Design review: a nanobody against a Rhodococcus opacus serine protease

The target is a serine protease from Rhodococcus opacus, or possibly one domain of it: MGLAVPINSTTRQIIAALVSAGRVRRAWLGIAGMQVPLPPKLQGRIGSKTGLQVAGVSPGSPAAEAGLRRGDIMVELDGKPIVTTTAVQRLMVEDAIDRQIEITVWRNGALVDVFARPRELAA

The starting nanobody, numbered sequentially along its chain, is: QGQLVESGGGLVQPGGSLRLSCADAGDTFSRSIMAWYRQAPGKERELVARISTGGSTRYADFVKGRFTISRDNAKSTLYLQMNSLKPEDTAMYYCARNERTSPDEGREYWGQGTRVTVSA

Predicted starting complex, target first:
């Protein structure tokens, strides 16, 4: 096995969690997302060429409780721009569990803030 | 209607500074996402900066650290500090308020704009 990947803050977090808890703990929000290109008019309004459309919301999930809806275009989560499912996954780490997270979406011609409290992802 | 009033625009030399203000007479300012947009003649409106209800900020790529958005909830006033102004910043600058009108809906309100002209 060739290890050419440098240790970064995400890798360091995973290693520390394994040492302290015996496993990696992850946060769960309960959405399915799809990266979509945005129409040119919307690009200027949102400030991005692409967005993450909410394709589904798990019933009873933190996302459902926060009021996320299928069809929302996520633009920011926890103060970070969001255009991919990977960006969401990188934020769903141990320190997001049970913390109030601000999410900004584009919905029906306006920006709407919702506040979610992710739960621990069951193994 | 006249709930959002922009001010602070004017004529300025390249490299100069301006501070835009947007006074909100309504009572929903602190619960609203606030933004500055600009529109040059013949172009579509584009985001300059946005500040969320929770205080998180987002800037357009062309800002490059030159502008700072801020809000004063006690005064219901939005600001844009514009430094190192360039001729390409010449535009009408609009304040926008996005507020939740129901659990499922939001609504966007606009001011009338303030003009910024950057020329020698």
């Amino acid at each position: 096995m060739g290890l050419a990947v440098p240790i970064n803050s995400t890798t360091r977090q995973i290693i520390a969690a394994l040492v302290s808890a015996g496993r990696v703990r992850r946060a769960w929000l309960g959405i399915a997302g799809m990266q979509v290109p945005l129409p040119p008019k919307l690009q200027g309004r949102i400030g991005s060429k692409t967005g993450l459309q909410v394709a589904g919301v798990s019933p009873g999930s933190p996302a459902a409780e926060a009021g996320l809806r299928r069809g929302d275009i996520m633009v920011e989560l926890d103060g970070k721009p969001i255009v991919t499912t990977t960006a969401v996954q990188r934020l769903m780490v141990e320190d997001a569990i049970d913390r109030q997270i601000e999410i900004t979406v584009w919905r029906n011609g306006a920006l709407v803030d919702v506040f979610a409290r992710p739960r621990e992802l069951a193994a | 209607q006249g709930q959002l009033v922009e001010s602070g625009g004017g004529l300025v030399q390249p490299g100069g500074s301006l501070r835009l203000s947007c006074a909100d007479a309504g009572d929903t300012f602190s619960r609203s996402i606030m933004a500055w947009y600009r529109q040059a003649p013949g172009k579509e409106r584009e985001l300059v900066a946005r500040i969320s209800t929770g205080g998180s900020t987002r800037y357009a790529d062309f800002v490059k650290g030159r502008f700072t958005i801020s809000r004063d909830n006690a005064k219901s006033t939005l600001y844009l500090q514009m430094n190192s102004l360039k001729p390409e910043d010449t535009a009408m600058y609009y304040c926008a308020r996005n507020e939740r009108t129901s659990p499922d809906e939001g609504r966007e309100y606009w001011g009338q704009g303030t003009r910024v002209t950057v020329s020698a």

All structures and binding outcomes here are computed predictions, and none has been checked by experiment.

The first design combines Ile33Asn and Arg100Lys, which are predicted to weaken binding greatly. In the starting binder, Ile33 in CDR1 rests against the target strand formed by Leu111, Val112 and Asp113. Arg100 in CDR3 hydrogen-bonds to the backbone of target Asp113, although it lies near the like charge of target Arg107. The variant cannot be placed reliably on the target, so its contacts are unknown. A polar amide may be a poor partner for leucine and valine, and lysine may miss the backbone bond. The starting design remains the incumbent, the best so far.

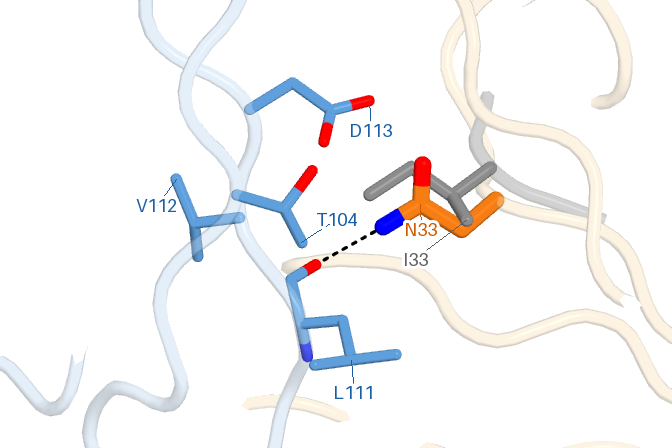
Ile33Asn beside target Leu111, Val112 and Asp113, with the old side chain in gray, the new one in orange and target residues in blue. In every panel, a dashed line is a polar contact in that particular model; the discussion ignores those that don't recur across predictions.

If Ile33Trp, Arg58Tyr and Glu108Leu are introduced, the predicted result is a severe impairment of binding. In the incumbent, Arg58 in CDR2 forms a salt bridge with target Glu76, bonds to the backbone of Gly47 and leans on Pro81, while Glu108 in CDR3 pairs with target Arg45. The mutations remove both binder charges and put a large ring where isoleucine fits the target strand. No dependable complex emerges, so crowding and lost charge pairing are only plausible explanations. The mutations are dropped.

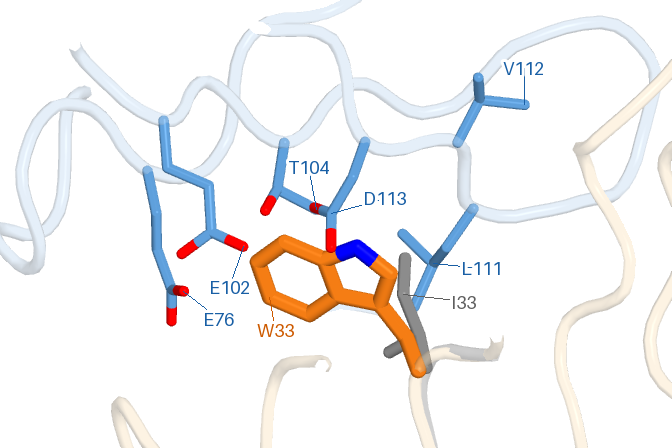
Ile33Trp, overlaid on the incumbent's pose, near target Glu76, Thr104, Leu111 and Asp113.

Judged against the incumbent, Thr53Lys with Asn98Val gives sharply diminished binding in the prediction. Thr53 in CDR2 hydrogen-bonds to target Asp113 through both backbone and side chain, and Asn98 in CDR3 lies against target Leu111 and bonds to its backbone. The variant's position is too uncertain to show what replaces these contacts. Valine has no side-chain group for hydrogen bonding, and lysine, despite its complementary charge, may be too long to engage the aspartate as threonine does. Neither is kept.

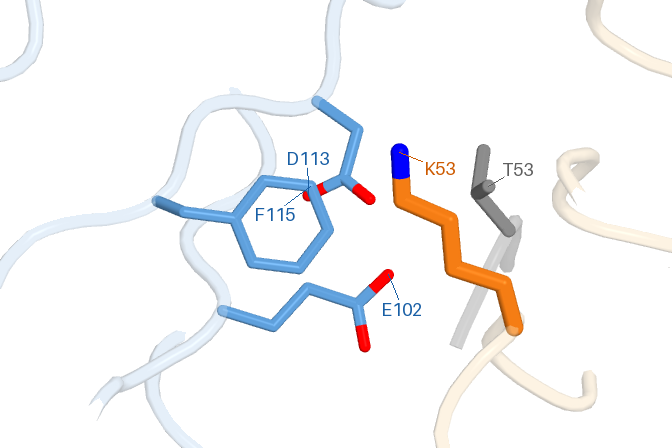
Thr53Lys with target Glu102, Asp113 and Phe115.

Ile33Leu, Asn98Ser and Glu105Asp in the binder are expected to raise affinity. Leu33 stays against target Leu111 and Asp113 but lets go of Val112. Ser98 still touches target Leu111, without the backbone bond. In CDR3, Glu105 hydrogen-bonds to target Asn108, whereas the shorter Asp105 only grazes it and Arg69. Elsewhere, binder Thr53 settles against target Asp113, and binder Arg50 loses touch with target Leu111. These changes are mostly losses and do not explain the gain. All three mutations are carried forward in the new incumbent.

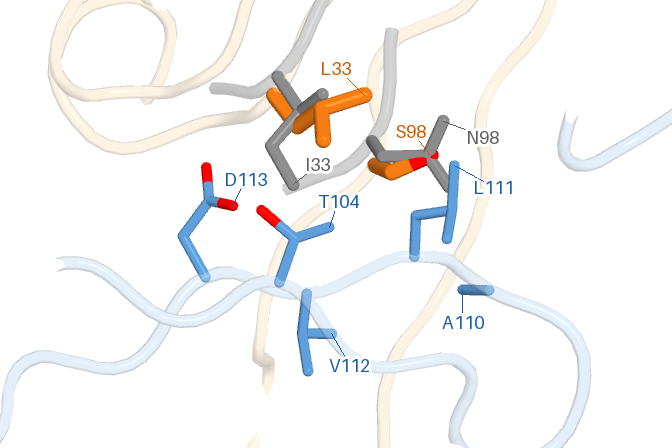
Ile33Leu and Asn98Ser along target Ala110, Leu111, Val112 and Asp113.

Ser56Tyr together with Arg100Ala strengthens predicted binding. Ser56 in CDR2 hardly reaches the target, but tyrosine lies against the target's Asp78 and Gly79 loop and against Glu102. Ala100 removes the positive charge near target Arg107 and sets a methyl group against Val112, and binder Arg50 regains its contact with target Leu111. The benefit could come from covering more surface, from relieving repulsion or from both. This design becomes the incumbent.

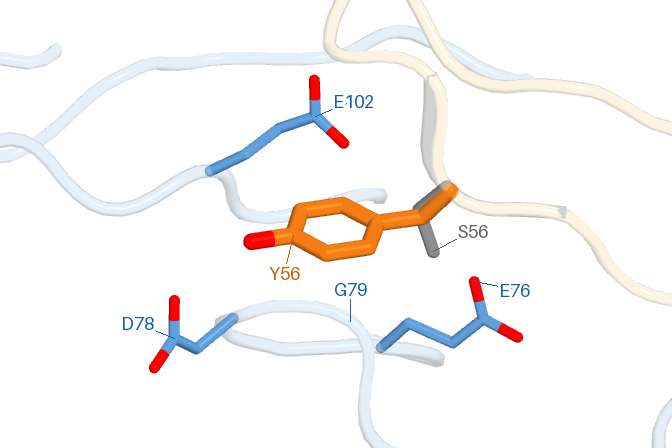
Ser56Tyr with target Glu76, Asp78, Gly79 and Glu102.

If Leu33Phe and Glu99Trp are added, the computed verdict is a large loss of binding. Leu33 fits against target Leu111 and Asp113, while Glu99 in CDR3 merely brushes the target strand from Ala110 to Val112. With both made aromatic, the binder finds no convincing position. There may be too little room along this strand for one or both rings, since a light contact need not mean that a cavity is waiting to be filled. The incumbent stands.

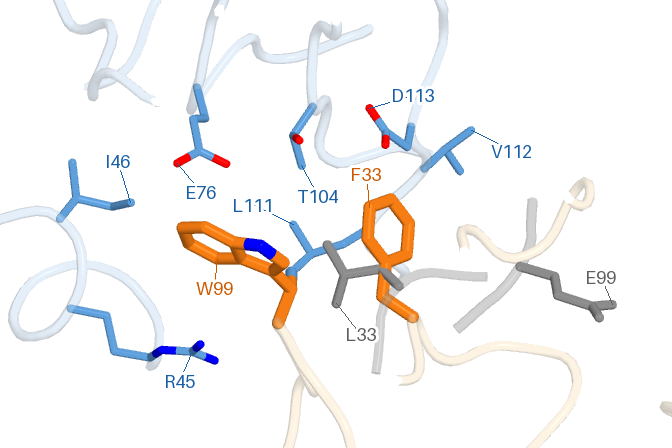
Leu33Phe and Glu99Trp among target Arg45, Ile46, Leu111, Val112 and Asp113.

Compared with the incumbent, Tyr56Arg with Arg58Trp confers much poorer modelled binding. The pair removes the tyrosine that covers target Asp78, Gly79 and Glu102, along with the arginine that here bonds to the backbone of target Gly47. No trustworthy structure shows the new contacts. Moving the positive charge and the ring between these CDR2 positions appears not to preserve their roles, though either mutation alone might be responsible. Both are discarded.

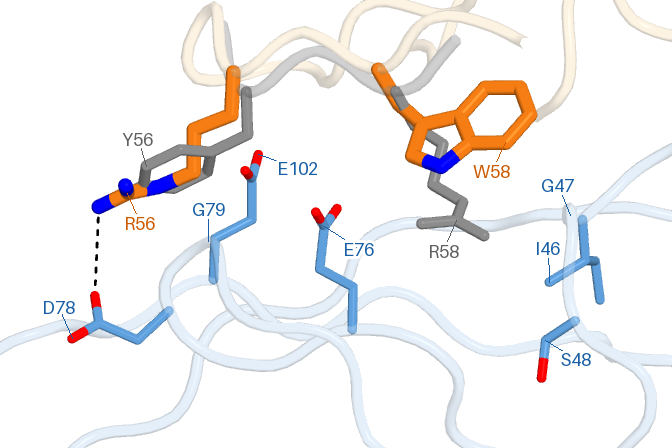
Tyr56Arg and Arg58Trp near target Gly47, Glu76, Asp78, Gly79 and Glu102.

Leu33Asp, Arg50Ser and Glu99Gln are expected to lower affinity steeply. In the incumbent, Arg50 in CDR2 forms a salt bridge with target Glu76, bonds to the backbone of Ile46 and touches Leu111, a span that serine is unlikely to cover. Asp33 would replace leucine's nonpolar contact with a negative charge beside target Asp113. Binder Glu99 has little contact to lose. The first two mutations are therefore the likelier causes, but the variant's placement is unresolved. The incumbent is retained.

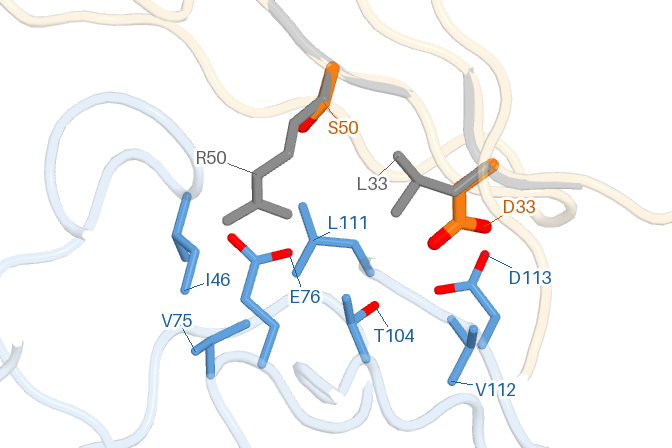
Leu33Asp and Arg50Ser, overlaid on the incumbent's pose, with target Ile46, Glu76, Leu111 and Asp113.

Thr53Ile with Gly106Ala is predicted to strengthen binding. Ile53 gives up threonine's side-chain hydrogen bond to target Asp113, but keeps the backbone bond and the packing against Asp113 and Phe115. The hydroxyl thus seems dispensable when a branched, nonpolar side chain can lie beside the phenyl ring. In CDR3, Gly106 only skims the target, whereas Ala106 rests on target Arg107 and Val112. Binder Ser98 also gains a hydrogen bond to the backbone of target Leu111, and the backbone of binder Asp104 bonds to target Arg69. The credit cannot be divided, and both mutations pass into the new incumbent.

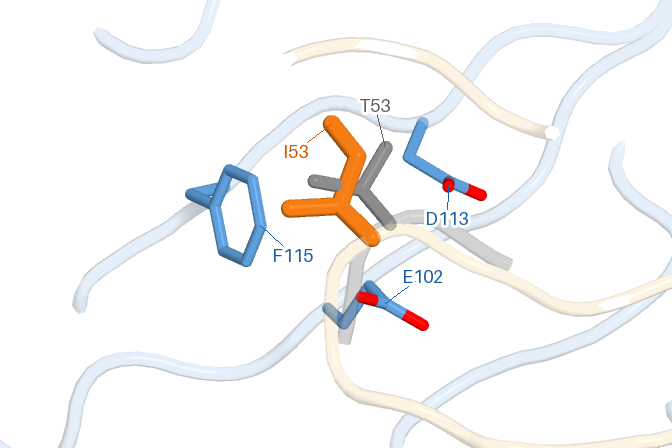
Thr53Ile beside target Glu102, Asp113 and Phe115.

If Leu33Ile and Ser52Met are introduced, predicted binding is badly impaired. Ile33 recovers its original contacts with target Leu111, Val112 and Asp113. In CDR2, Met52 trades serine's hydrogen bond to target Glu102 for packing against the acidic Glu76 and Asp113. Other contacts shift: binder Ser98 and Asp104 lose their bonds to target Leu111 and Arg69, although new backbone bonds reach target Glu102 and Asn108. Since isoleucine is accommodated in the starting design, a long nonpolar methionine among carboxylates is the stronger suspect. Neither mutation is adopted.

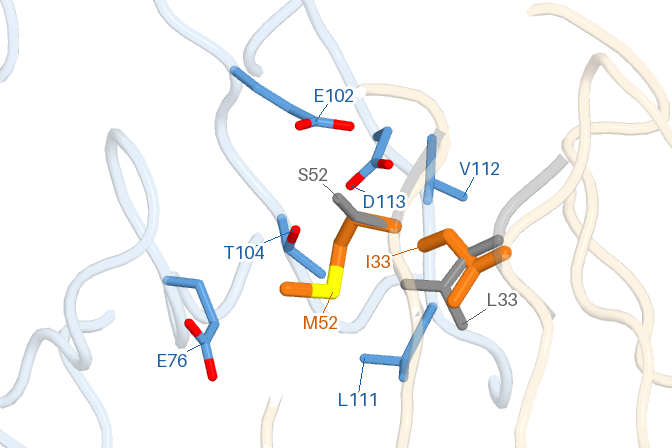
Leu33Ile and Ser52Met with target Glu76, Glu102, Leu111 and Asp113.

Set against the incumbent, Asp105Glu with Ala106Glu confers diminished binding in the model. Asp105 hydrogen-bonds to target Asn108 in the current incumbent, but Glu105 holds no lasting contact. Glu106 stays against target Arg107 and forms a salt bridge with Arg69, while giving up alanine's contact with Val112. Binder Asp104 loses its backbone bond to target Arg69, and framework Glu44 comes to touch target Lys41. The new salt bridge apparently does not repay the losses, and the incumbent stays.

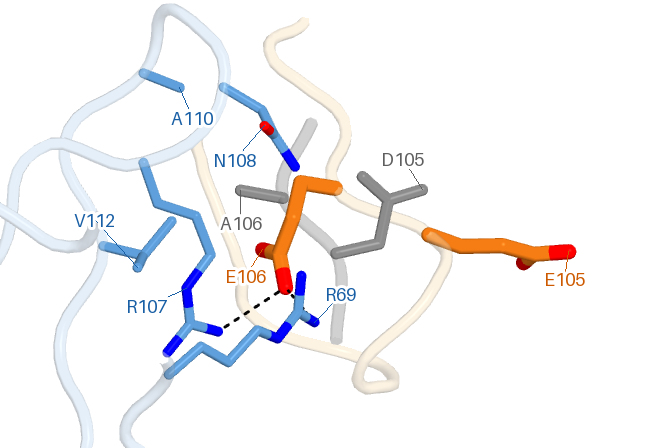
Asp105Glu and Ala106Glu near target Arg69, Arg107, Asn108 and Val112.

Leu33Arg and Tyr56Arg in the binder are expected to reduce affinity by a wide margin. Arg33 keeps leucine's contact with target Leu111, forms salt bridges with Glu76 and Asp113, and bonds to Thr104. Arg56 pairs with target Asp78, but loses tyrosine's contact with Gly79 and approaches the target's positive Arg99. Meanwhile binder Tyr37 and Arg50 lose their bonds to the backbone of target Arg45 and Ile46, and Arg50 leaves target Leu111. The added charge pairs seem to come at the expense of the grip on the target helix. The design is set aside.

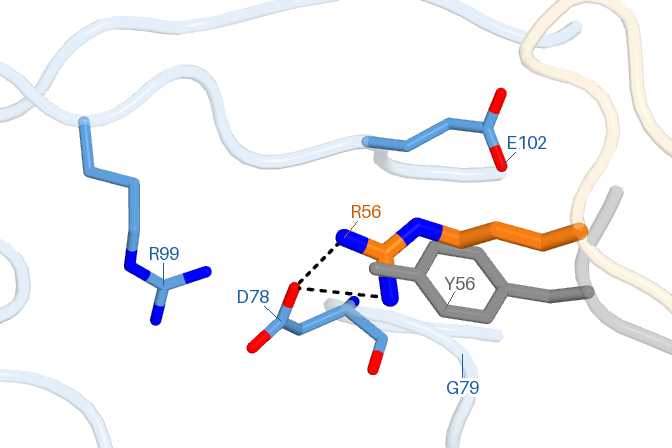
Tyr56Arg with target Asp78, Gly79, Arg99 and Glu102.

Tyr56Phe, Arg58Lys and Ala100Met leave predicted binding about unchanged. Phe56 covers the same target residues as tyrosine, suggesting that the ring matters more than its hydroxyl. Lys58 bonds to the backbone of target Gly47, in place of arginine's current salt bridge with Glu76 and contact with Pro81. Met100 keeps the contact with target Val112 and also reaches Arg107, while binder Asp105 and Ala106 lose hold of target Asn108 and Arg107, respectively. Gains and losses may cancel, and the incumbent is kept.

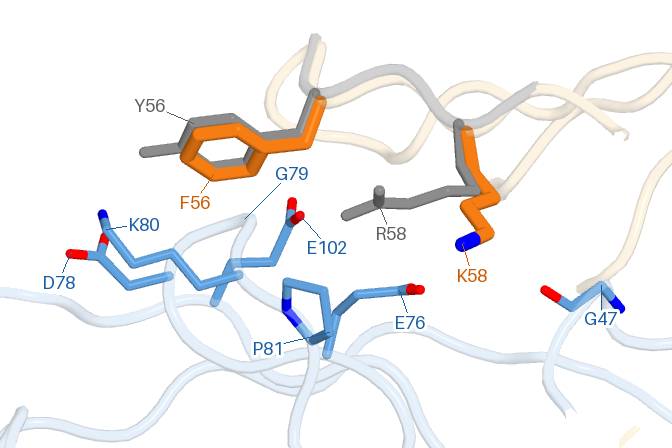
Tyr56Phe and Arg58Lys beside target Gly47, Glu76, Asp78, Gly79, Pro81 and Glu102.

If Ile53Pro, Arg58Lys and Ala100Arg are introduced, the prediction is a major impairment of binding. The variant has no reliable docked position, so the reasons are inferred from the incumbent. Proline lacks an amide hydrogen and constrains the loop, which could break Ile53's backbone bond to target Asp113. Arg100 replaces the methyl on target Val112 and returns a positive charge to the vicinity of Arg107. Lys58 risks the salt bridge with target Glu76, but is tolerated in the preceding design. None is carried forward.

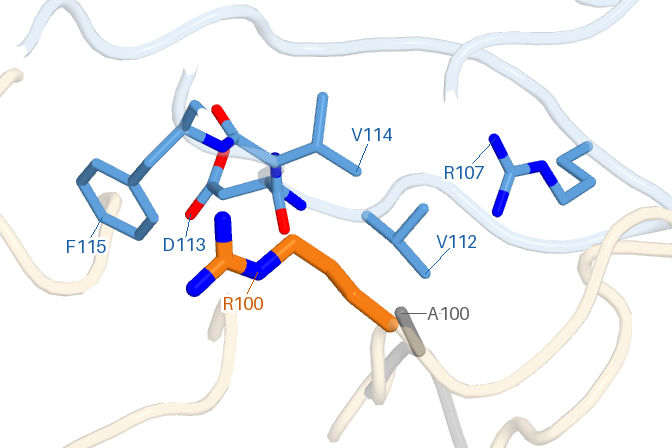
Ala100Arg, overlaid on the incumbent's pose, near target Arg107, Val112 and Asp113.

Judged against the incumbent, Ile53Ser, Tyr56Arg and Ala100Met confer far weaker computed binding. Ser53 bonds to target Asp113 through backbone and side chain, but loses isoleucine's packing there and on Phe115. Arg56 replaces the ring with salt bridges to target Asp78 and Glu102, and Met100 maintains contact with target Val112. Binder Ser98, Asp104 and Asp105 lose their respective bonds to target Leu111, Arg69 and Asn108, with Asp104 switching to Asn108. Extra polar contacts in CDR2 appear to be a poor exchange for its packing and those CDR3 bonds. The incumbent holds.

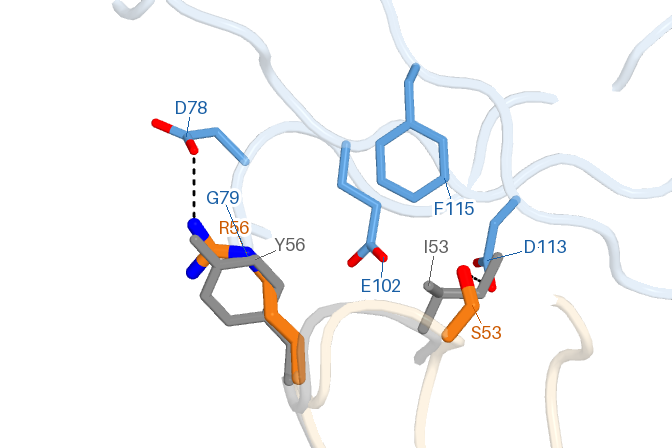
Ile53Ser and Tyr56Arg with target Asp78, Gly79, Glu102, Asp113 and Phe115.

The best design overall carries Ile33Leu, Thr53Ile, Ser56Tyr, Asn98Ser, Arg100Ala, Glu105Asp and Gly106Ala. It is predicted to bind far better than the start, and its interface is modelled with confidence.

Its sequence is: QGQLVESGGGLVQPGGSLRLSCADAGDTFSRSLMAWYRQAPGKERELVARISIGGYTRYADFVKGRFTISRDNAKSTLYLQMNSLKPEDTAMYYCARSEATSPDDAREYWGQGTRVTVSA

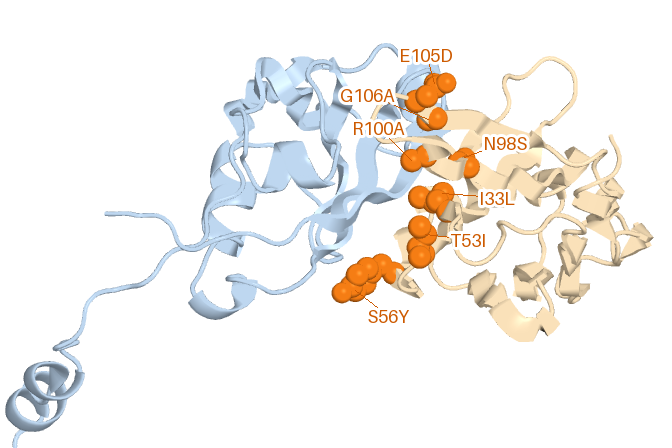
The whole final complex, with the target in pale blue, the binder in pale orange and the side chains that differ from the start as orange spheres.

Because no mutation is tested alone, the preferences at single positions are inferences. Along the target strand from Leu111 to Phe115, the predictions favor nonpolar side chains of modest size: leucine at binder position 33, isoleucine at 53 with its backbone free to bond to target Asp113, and alanine at 100 and 106, with methionine apparently tolerated at 100. They favor an aromatic ring at 56 over target Asp78 and Gly79, and small polar residues at 52, 98 and 105 to bond with target Glu102, the Leu111 backbone and Asn108.

Every improved design also keeps binder Arg50 and Arg58 near target Glu76, and binder Glu108 opposite target Arg45. In the best design, framework Tyr37 and Leu47 hold the backbone of the target helix at Arg45 and Gly44, and the backbone of binder Gly54 bonds to target Glu102, although these three binder positions are never varied.

The predictions disfavor designs with aromatic, polar or charged residues at binder position 33, methionine at 52, lysine, proline or serine at 53, arginine at 56, or a positive charge at 100. Although this face of the target offers several acidic residues, they favor close packing that preserves the existing backbone hydrogen bonds over additional salt bridges.